A lysine projects from a helix of the target, a bacterial nitrogenase-associated protein, placing a positive charge beside a strip of nonpolar side chains. All structures and binding effects described here are computed predictions rather than measurements.

Target sequence: MANVIFYEKPGCINNTKQKALLLEAGHQVDARSLLTTPWTPETLRPFFGCLPVAQWFNPTAPRVKSGEILPSELDEETALALMIAEPILIRRPLIQVDDIFKVGFDRENIKMWIGLNSAETTSQDLETCPRTM

Starting minibinder, 72 residues: EELSKKERKDLAKFLKVIDGYMAKLKKYKDDPEMRKKAKKEFHKEMRALPADSPEMQAIQNEMFAMVDAFDQ

Here is the predicted structure of the unmutated complex.
Amino acid sequence: MANVIFYEKPGCINNTKQKALLLEAGHQVDARSLLTTPWTPETLRPFFGCLPVAQWFNPTAPRVKSGEILPSELDEETALALMIAEPILIRRPLIQVDDIFKVGFDRENIKMWIGLNSAETTSQDLETCPRTM
Amino acid sequence: EELSKKERKDLAKFLKVIDGYMAKLKKYKDDPEMRKKAKKEFHKEMRALPADSPEMQAIQNEMFAMVDAFDQ
Repeated sequence: MANVIFYEKPGCINNTKQKALLLEAGHQVDARSLLTTPWTPETLRPFFGCLPVAQWFNPTAPRVKSGEILPSELDEETALALMIAEPILIRRPLIQVDDIFKVGFDRENIKMWIGLNSAETTSQDLETCPRTM
Repeated sequence: EELSKKERKDLAKFLKVIDGYMAKLKKYKDDPEMRKKAKKEFHKEMRALPADSPEMQAIQNEMFAMVDAFDQ
């Protein structure tokens, strides 16, 4: 059992399911809106760890999907500035337990980290919402 | 946030209903009438499940709201 701070896009079906999986496993979840959190580079950067900048972005965000923003071409400082100005660009969810920060919801990674119950179906892409808007 | 053992079992049933809905959205990506049918089935199945506490009712209501906003 862990106390999980979970940064979501309200109304996202995948984020709603991910929260429910954590609750079902017996964790406490403090759900927060990723879109309205007053991010700074210092508060946001820890979630990305050692991931390449290209993997920090929500691939369904309009400016990423259109090719207006090319994450593979961005440095860290520019990426954080864009995300703070436009939080929909941030890959979801952002998860914090104690001093550990992660981005995305990989069921096996979460299970190994803090525990989940057995999956009922085959693996699914739980990081991308079916709605593209 | 501290769900009982019974509430966690009931939540597992909510998850099963959500999984069924999401599978139908994927299967019927190009079929709006079948997606509309899937939404109706979601409502029927989810309303049949117990939500016996304010916390469980809030979770269930969030799932209804989320599904109702989809495709809009």

That lysine, Lys17, forms a salt bridge with binder Asp19. The binder's first helix lies along target Ile13, Ala20, Leu21, Leu23 and Glu24, and its third helix supplies further contacts. Each variant is built on and compared with the incumbent, the best design so far.

## Variant 1

Q: How is binding affected by E2L, D19L and E62G together?

A: Very negatively, the prediction says. Binder Asp19 and Glu62 form salt bridges with target Lys17 and Lys19, while binder Glu2 only grazes target Gln28. Neither bridge can survive these substitutions, and no reliable pose emerges. Lost charge pairing is a plausible cause, though no substitution is isolated.

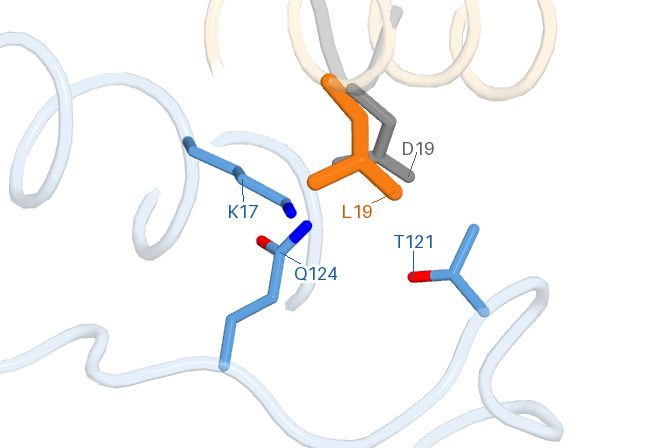
D19L overlaid on the incumbent's pose, with the old side chain gray, the new one orange, and target Lys17, Thr121 and Gln124 blue. The close-ups each come from a single predicted structure, whose polar contacts are dashed; the description keeps to bonds found in a majority of the models.

## Variant 2

Q: Is the D19S variant a gain, a loss or neutral for binding?

A: A large predicted loss. Serine keeps this first-helix position polar but has no charge to offer target Lys17, and the binder's placement becomes uncertain. This single substitution suggests that the salt bridge is an anchor.

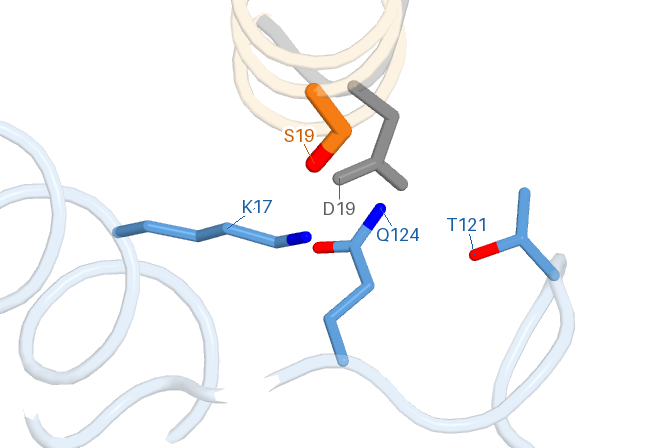
D19S overlaid on the incumbent's pose, with target Lys17, Thr121 and Gln124.

## Variant 3

Q: Would L11A be a step backward for this binder?

A: Yes, predicted binding worsens. From the first helix, binder Leu11 rests against target Ala20, Leu23 and Glu24. Alanine's methyl group is probably too short to cover that patch.

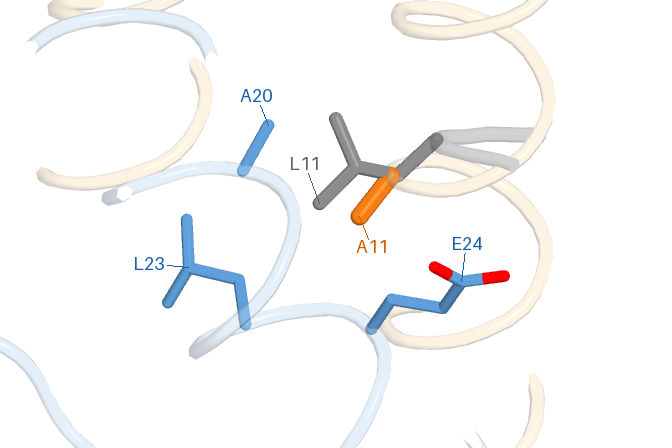
L11A with target Ala20, Leu23 and Glu24.

## Variant 4

Q: Is L3F worth making?

A: Probably not; binding is predicted to fall. Leu3, in the binder's opening loop, meets target Leu23. Phenylalanine is also hydrophobic, yet yields no dependable pose, so its flat, larger ring may fit less well.

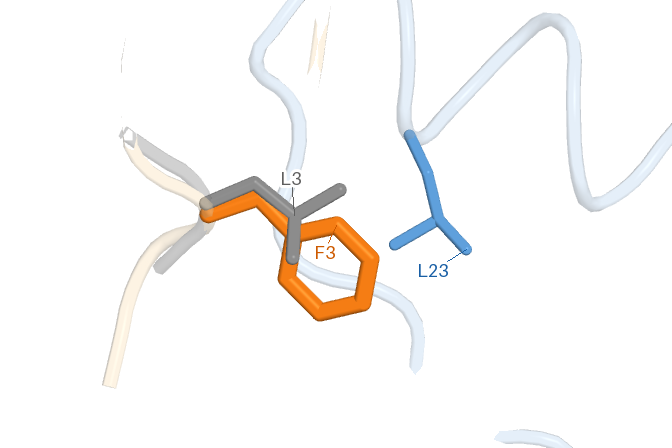
L3F beside target Leu23.

## Variant 5

Q: Any binding penalty from E1P, L3D and D19G?

A: Yes, a heavy one is predicted. Binder Glu1 hardly reaches target Gln28, but the other positions have more to lose. L3D puts a charge beside nonpolar target Leu23, while D19G removes the bridge to target Lys17 and may loosen the helix. Their shares cannot be separated.

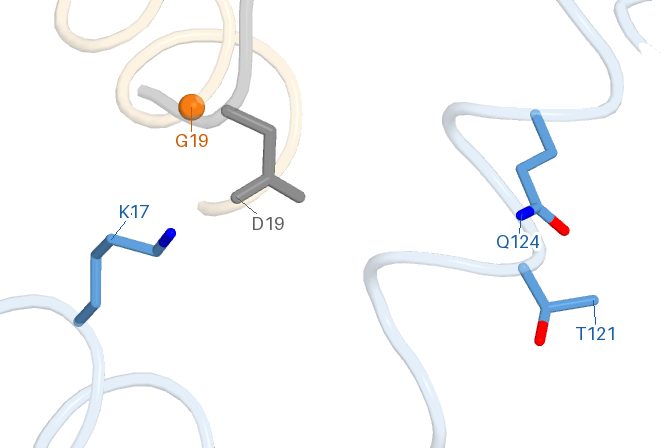
D19G with target Lys17, Thr121 and Gln124.

## Variant 6

Q: How does R8K affect binding?

A: Negatively, by a wide computed margin. Arg8, in the binder's first helix, lies against target Glu24 and Gly26. Lysine preserves the charge but gives no settled pose, suggesting that arginine's reach or broad guanidinium group matters.

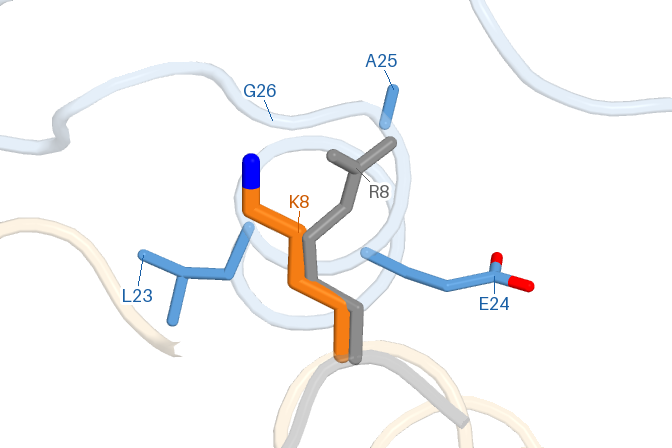
R8K overlaid on the incumbent's pose, with target Leu23, Glu24, Ala25 and Gly26.

## Variant 7

Q: Gain, loss or neutral: which describes E2P?

A: A large predicted gain. In the binder's opening loop, Glu2 only brushes target Gln28, whereas proline sits against it. An uncharged side chain may settle there more readily than a carboxylate, which prefers water. This variant becomes the incumbent.

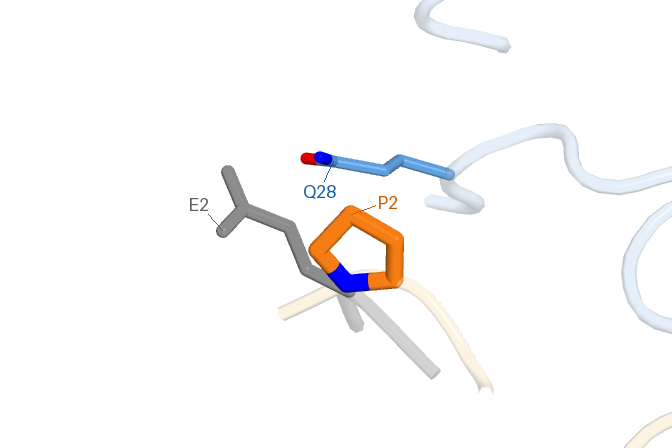
E2P beside target Gln28.

## Variant 8

Q: Would M66A set the binder back?

A: No, it is a big step forward in modelled binding. Met66, in the binder's third helix, contacts target Gly11, Ile13 and Thr16; alanine keeps only Ile13. The contacts alone do not explain the gain, though methionine may crowd this surface. M66A joins E2P in the incumbent.

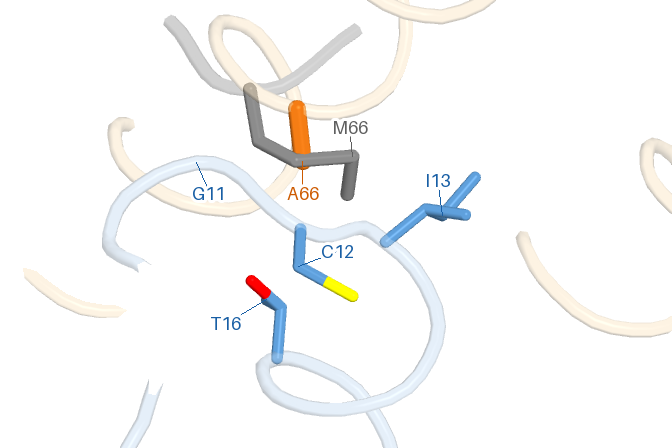
M66A with target Gly11, Cys12, Ile13 and Thr16.

## Variant 9

Q: Is the combination of R8I, D19Y and V67W worthwhile?

A: Probably not; predicted binding falls steeply. Binder Arg8, which now also hydrogen-bonds to the backbone of target Ala25, is lost along with the bridge to target Lys17. Tryptophan adds bulk where binder Val67 skims target Ile13. The earlier single substitutions make positions 8 and 19 the likelier causes.

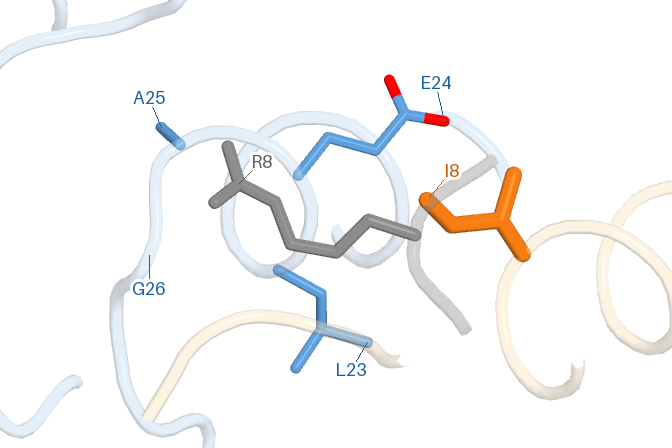
R8I with target Leu23, Glu24, Ala25 and Gly26.

## Variant 10

Q: Does E62D carry a binding penalty?

A: None is predicted, and no bonus either. Binder Glu62, in the third helix, contacts target Thr16 and pairs with Lys19, but also lies near the target's negative Glu8. The shorter aspartate scarcely reaches Thr16 or Lys19. Reduced repulsion may offset the lost attraction. The incumbent keeps Glu62.

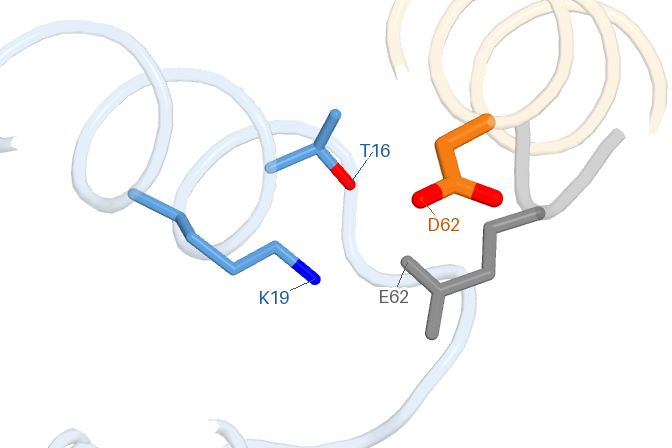
E62D with target Thr16 and Lys19.

## Variant 11

Q: How is binding affected by P2L?

A: It isn't, really, in the prediction. Leucine rests against target Gln28 as proline does. The benefit of E2P therefore probably reflects that contact or the removal of glutamate, more than proline's rigidity. Pro2 stays in the incumbent.

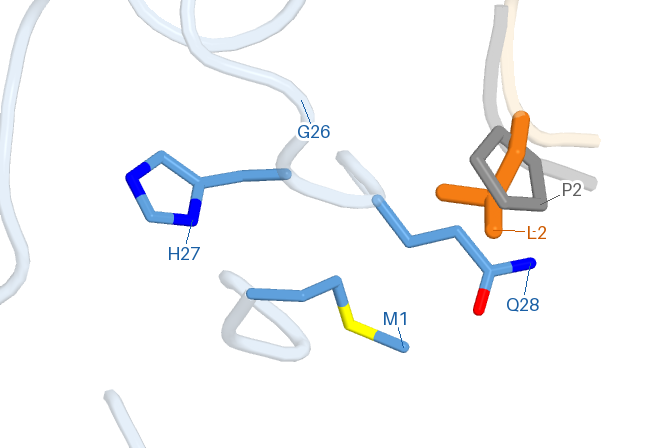
P2L with target Met1, Gly26, His27 and Gln28.

## Variant 12

Q: Do L3W, L11Y and A66L add up to a gain, a loss or no change?

A: A large computed loss. All three enlarge side chains that already touch the target: binder Leu3 at target Leu23, binder Leu11 around target Ala20, and binder Ala66 at target Ile13. No reliable pose results. Crowding is plausible, but cannot be pinned on one substitution.

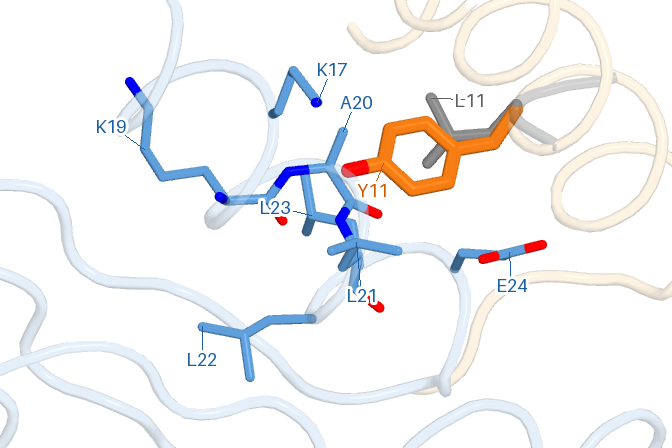
L11Y overlaid on the incumbent's pose, with target residues including Ala20, Leu23 and Glu24.

## Variant 13

Q: Would E1R, A12I and L15Y be a step backward?

A: Yes, expected binding worsens sharply. Binder Ala12 meets target Glu24, and binder Leu15 nestles among target Lys17, Ala20, Leu21 and Glu24. Larger replacements may hold the helices apart. E1R also reverses a charge near target Gln28, with an unknown share in the result.

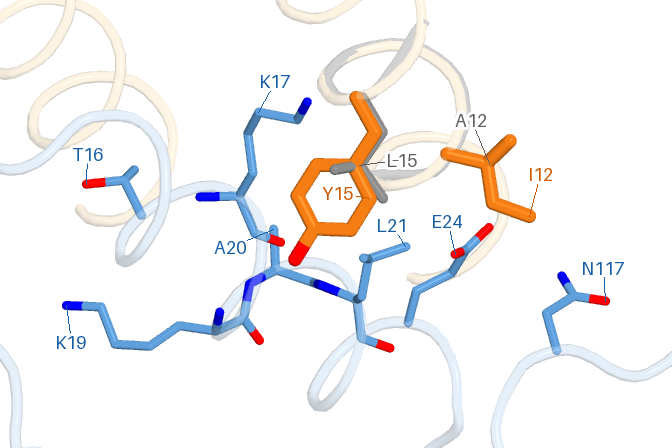
L15Y and A12I overlaid on the incumbent's pose, with target residues including Lys17, Ala20, Leu21 and Glu24.

## Variant 14

Q: Is F70M worth adopting?

A: Not for binding; little change is expected. In the binder's terminal loop, either side chain contacts target Ile13, so an aromatic ring seems unnecessary. Binder Met22 gains contact with target Lys17 without evident benefit. The incumbent retains Phe70.

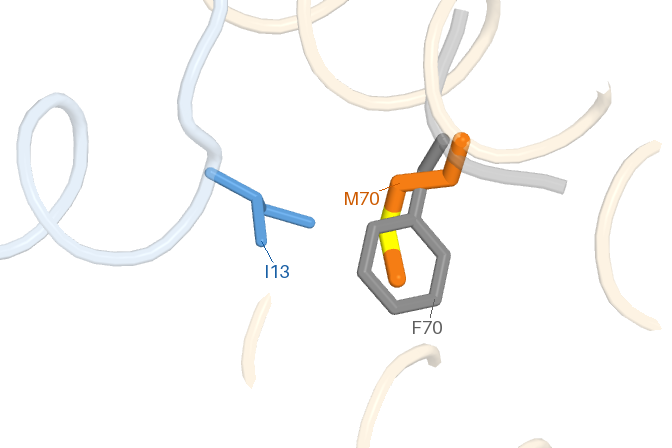
F70M beside target Ile13, with the incumbent overlaid on the variant's pose.

## Variant 15

Q: Any binding penalty from L15P?

A: Yes, a severe predicted penalty. Binder Leu15 faces target Lys17, Ala20, Leu21 and Glu24 from within the first helix. Proline lacks the backbone amide hydrogen that a helix needs, so it probably distorts this segment as well as giving up leucine's packing.

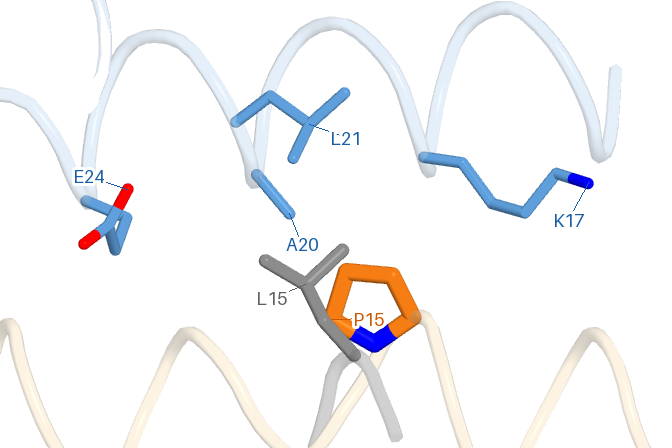
L15P with target Lys17, Ala20, Leu21 and Glu24.

## Variant 16

Q: What does L11F do to binding?

A: It weakens predicted binding greatly. Leucine fits against target Ala20, Leu23 and Glu24, whereas phenylalanine leaves the binder's placement unresolved. Since alanine also fares worse, this position appears to need a medium-sized aliphatic side chain.

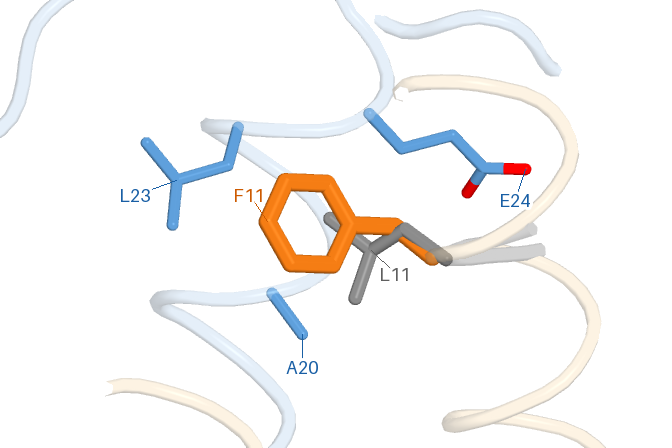
L11F with target Ala20, Leu23 and Glu24.

## Variant 17

Q: Is the E1S, L15I and I18L variant a gain, a loss or neutral?

A: A predicted gain. Binder Ile15 keeps target Ala20, Leu21 and Glu24 but releases Lys17, while binder position 18 shifts from target Ile13 to Lys17. Binder Met22 adds contacts with target Asn14 and Lys17, and binder Tyr21 leaves target Ile13. Binder Ser1, like glutamate, only grazes target Gln28. Repacking around the lysine may explain the gain, though no substitution earns sole credit. All three are kept.

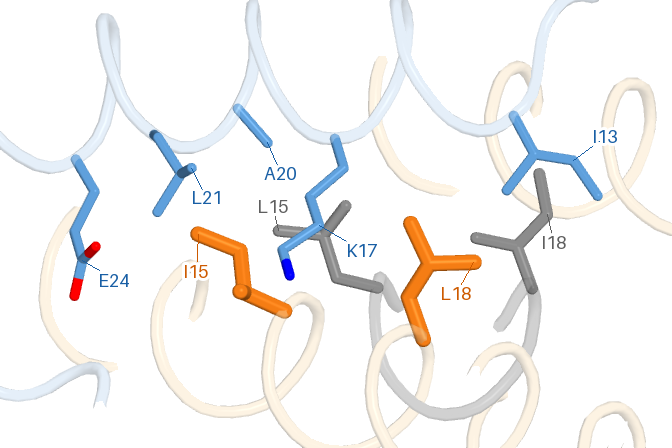
L15I and I18L with target Ile13, Lys17, Ala20, Leu21 and Glu24.

## What the target wants

The best design is variant 17, which carries E1S, E2P, L15I, I18L and M66A and is predicted to bind far better than the start, with a confidently modelled interface.

Final sequence: SPLSKKERKDLAKFIKVLDGYMAKLKKYKDDPEMRKKAKKEFHKEMRALPADSPEMQAIQNEMFAAVDAFDQ

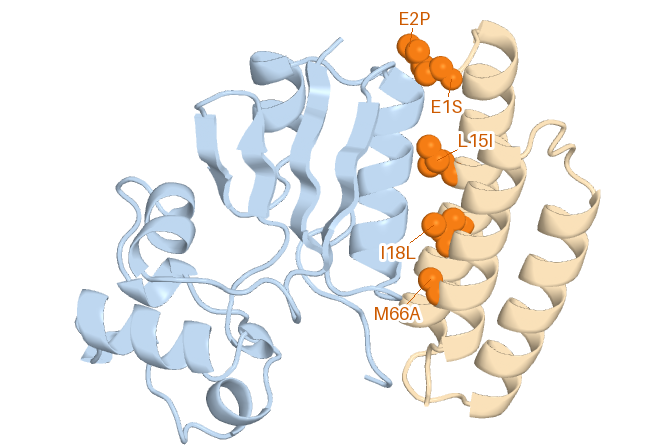
The final complex, with the target pale blue, the binder pale orange, and side chains that differ from the start as orange spheres.

The predictions favor an interface carried by the binder's first helix: Asp19 paired with target Lys17, Arg8 against target Glu24 and Gly26, and medium aliphatic side chains between them. Leucine suits binder position 11, and Ile15 with Leu18 belongs to the best combination tried.

Around that core, they favor proline or leucine at binder position 2 against target Gln28, leucine at 3 against target Leu23, and a small alanine at 66 beside target Ile13. Binder position 62 accepts either acidic residue, and 70 accepts phenylalanine or methionine.

They argue against removing the binder's charge at 19, exchanging arginine for lysine at 8, shrinking Leu11, putting proline at 15, or introducing aromatic bulk at 3, 11 and possibly 15.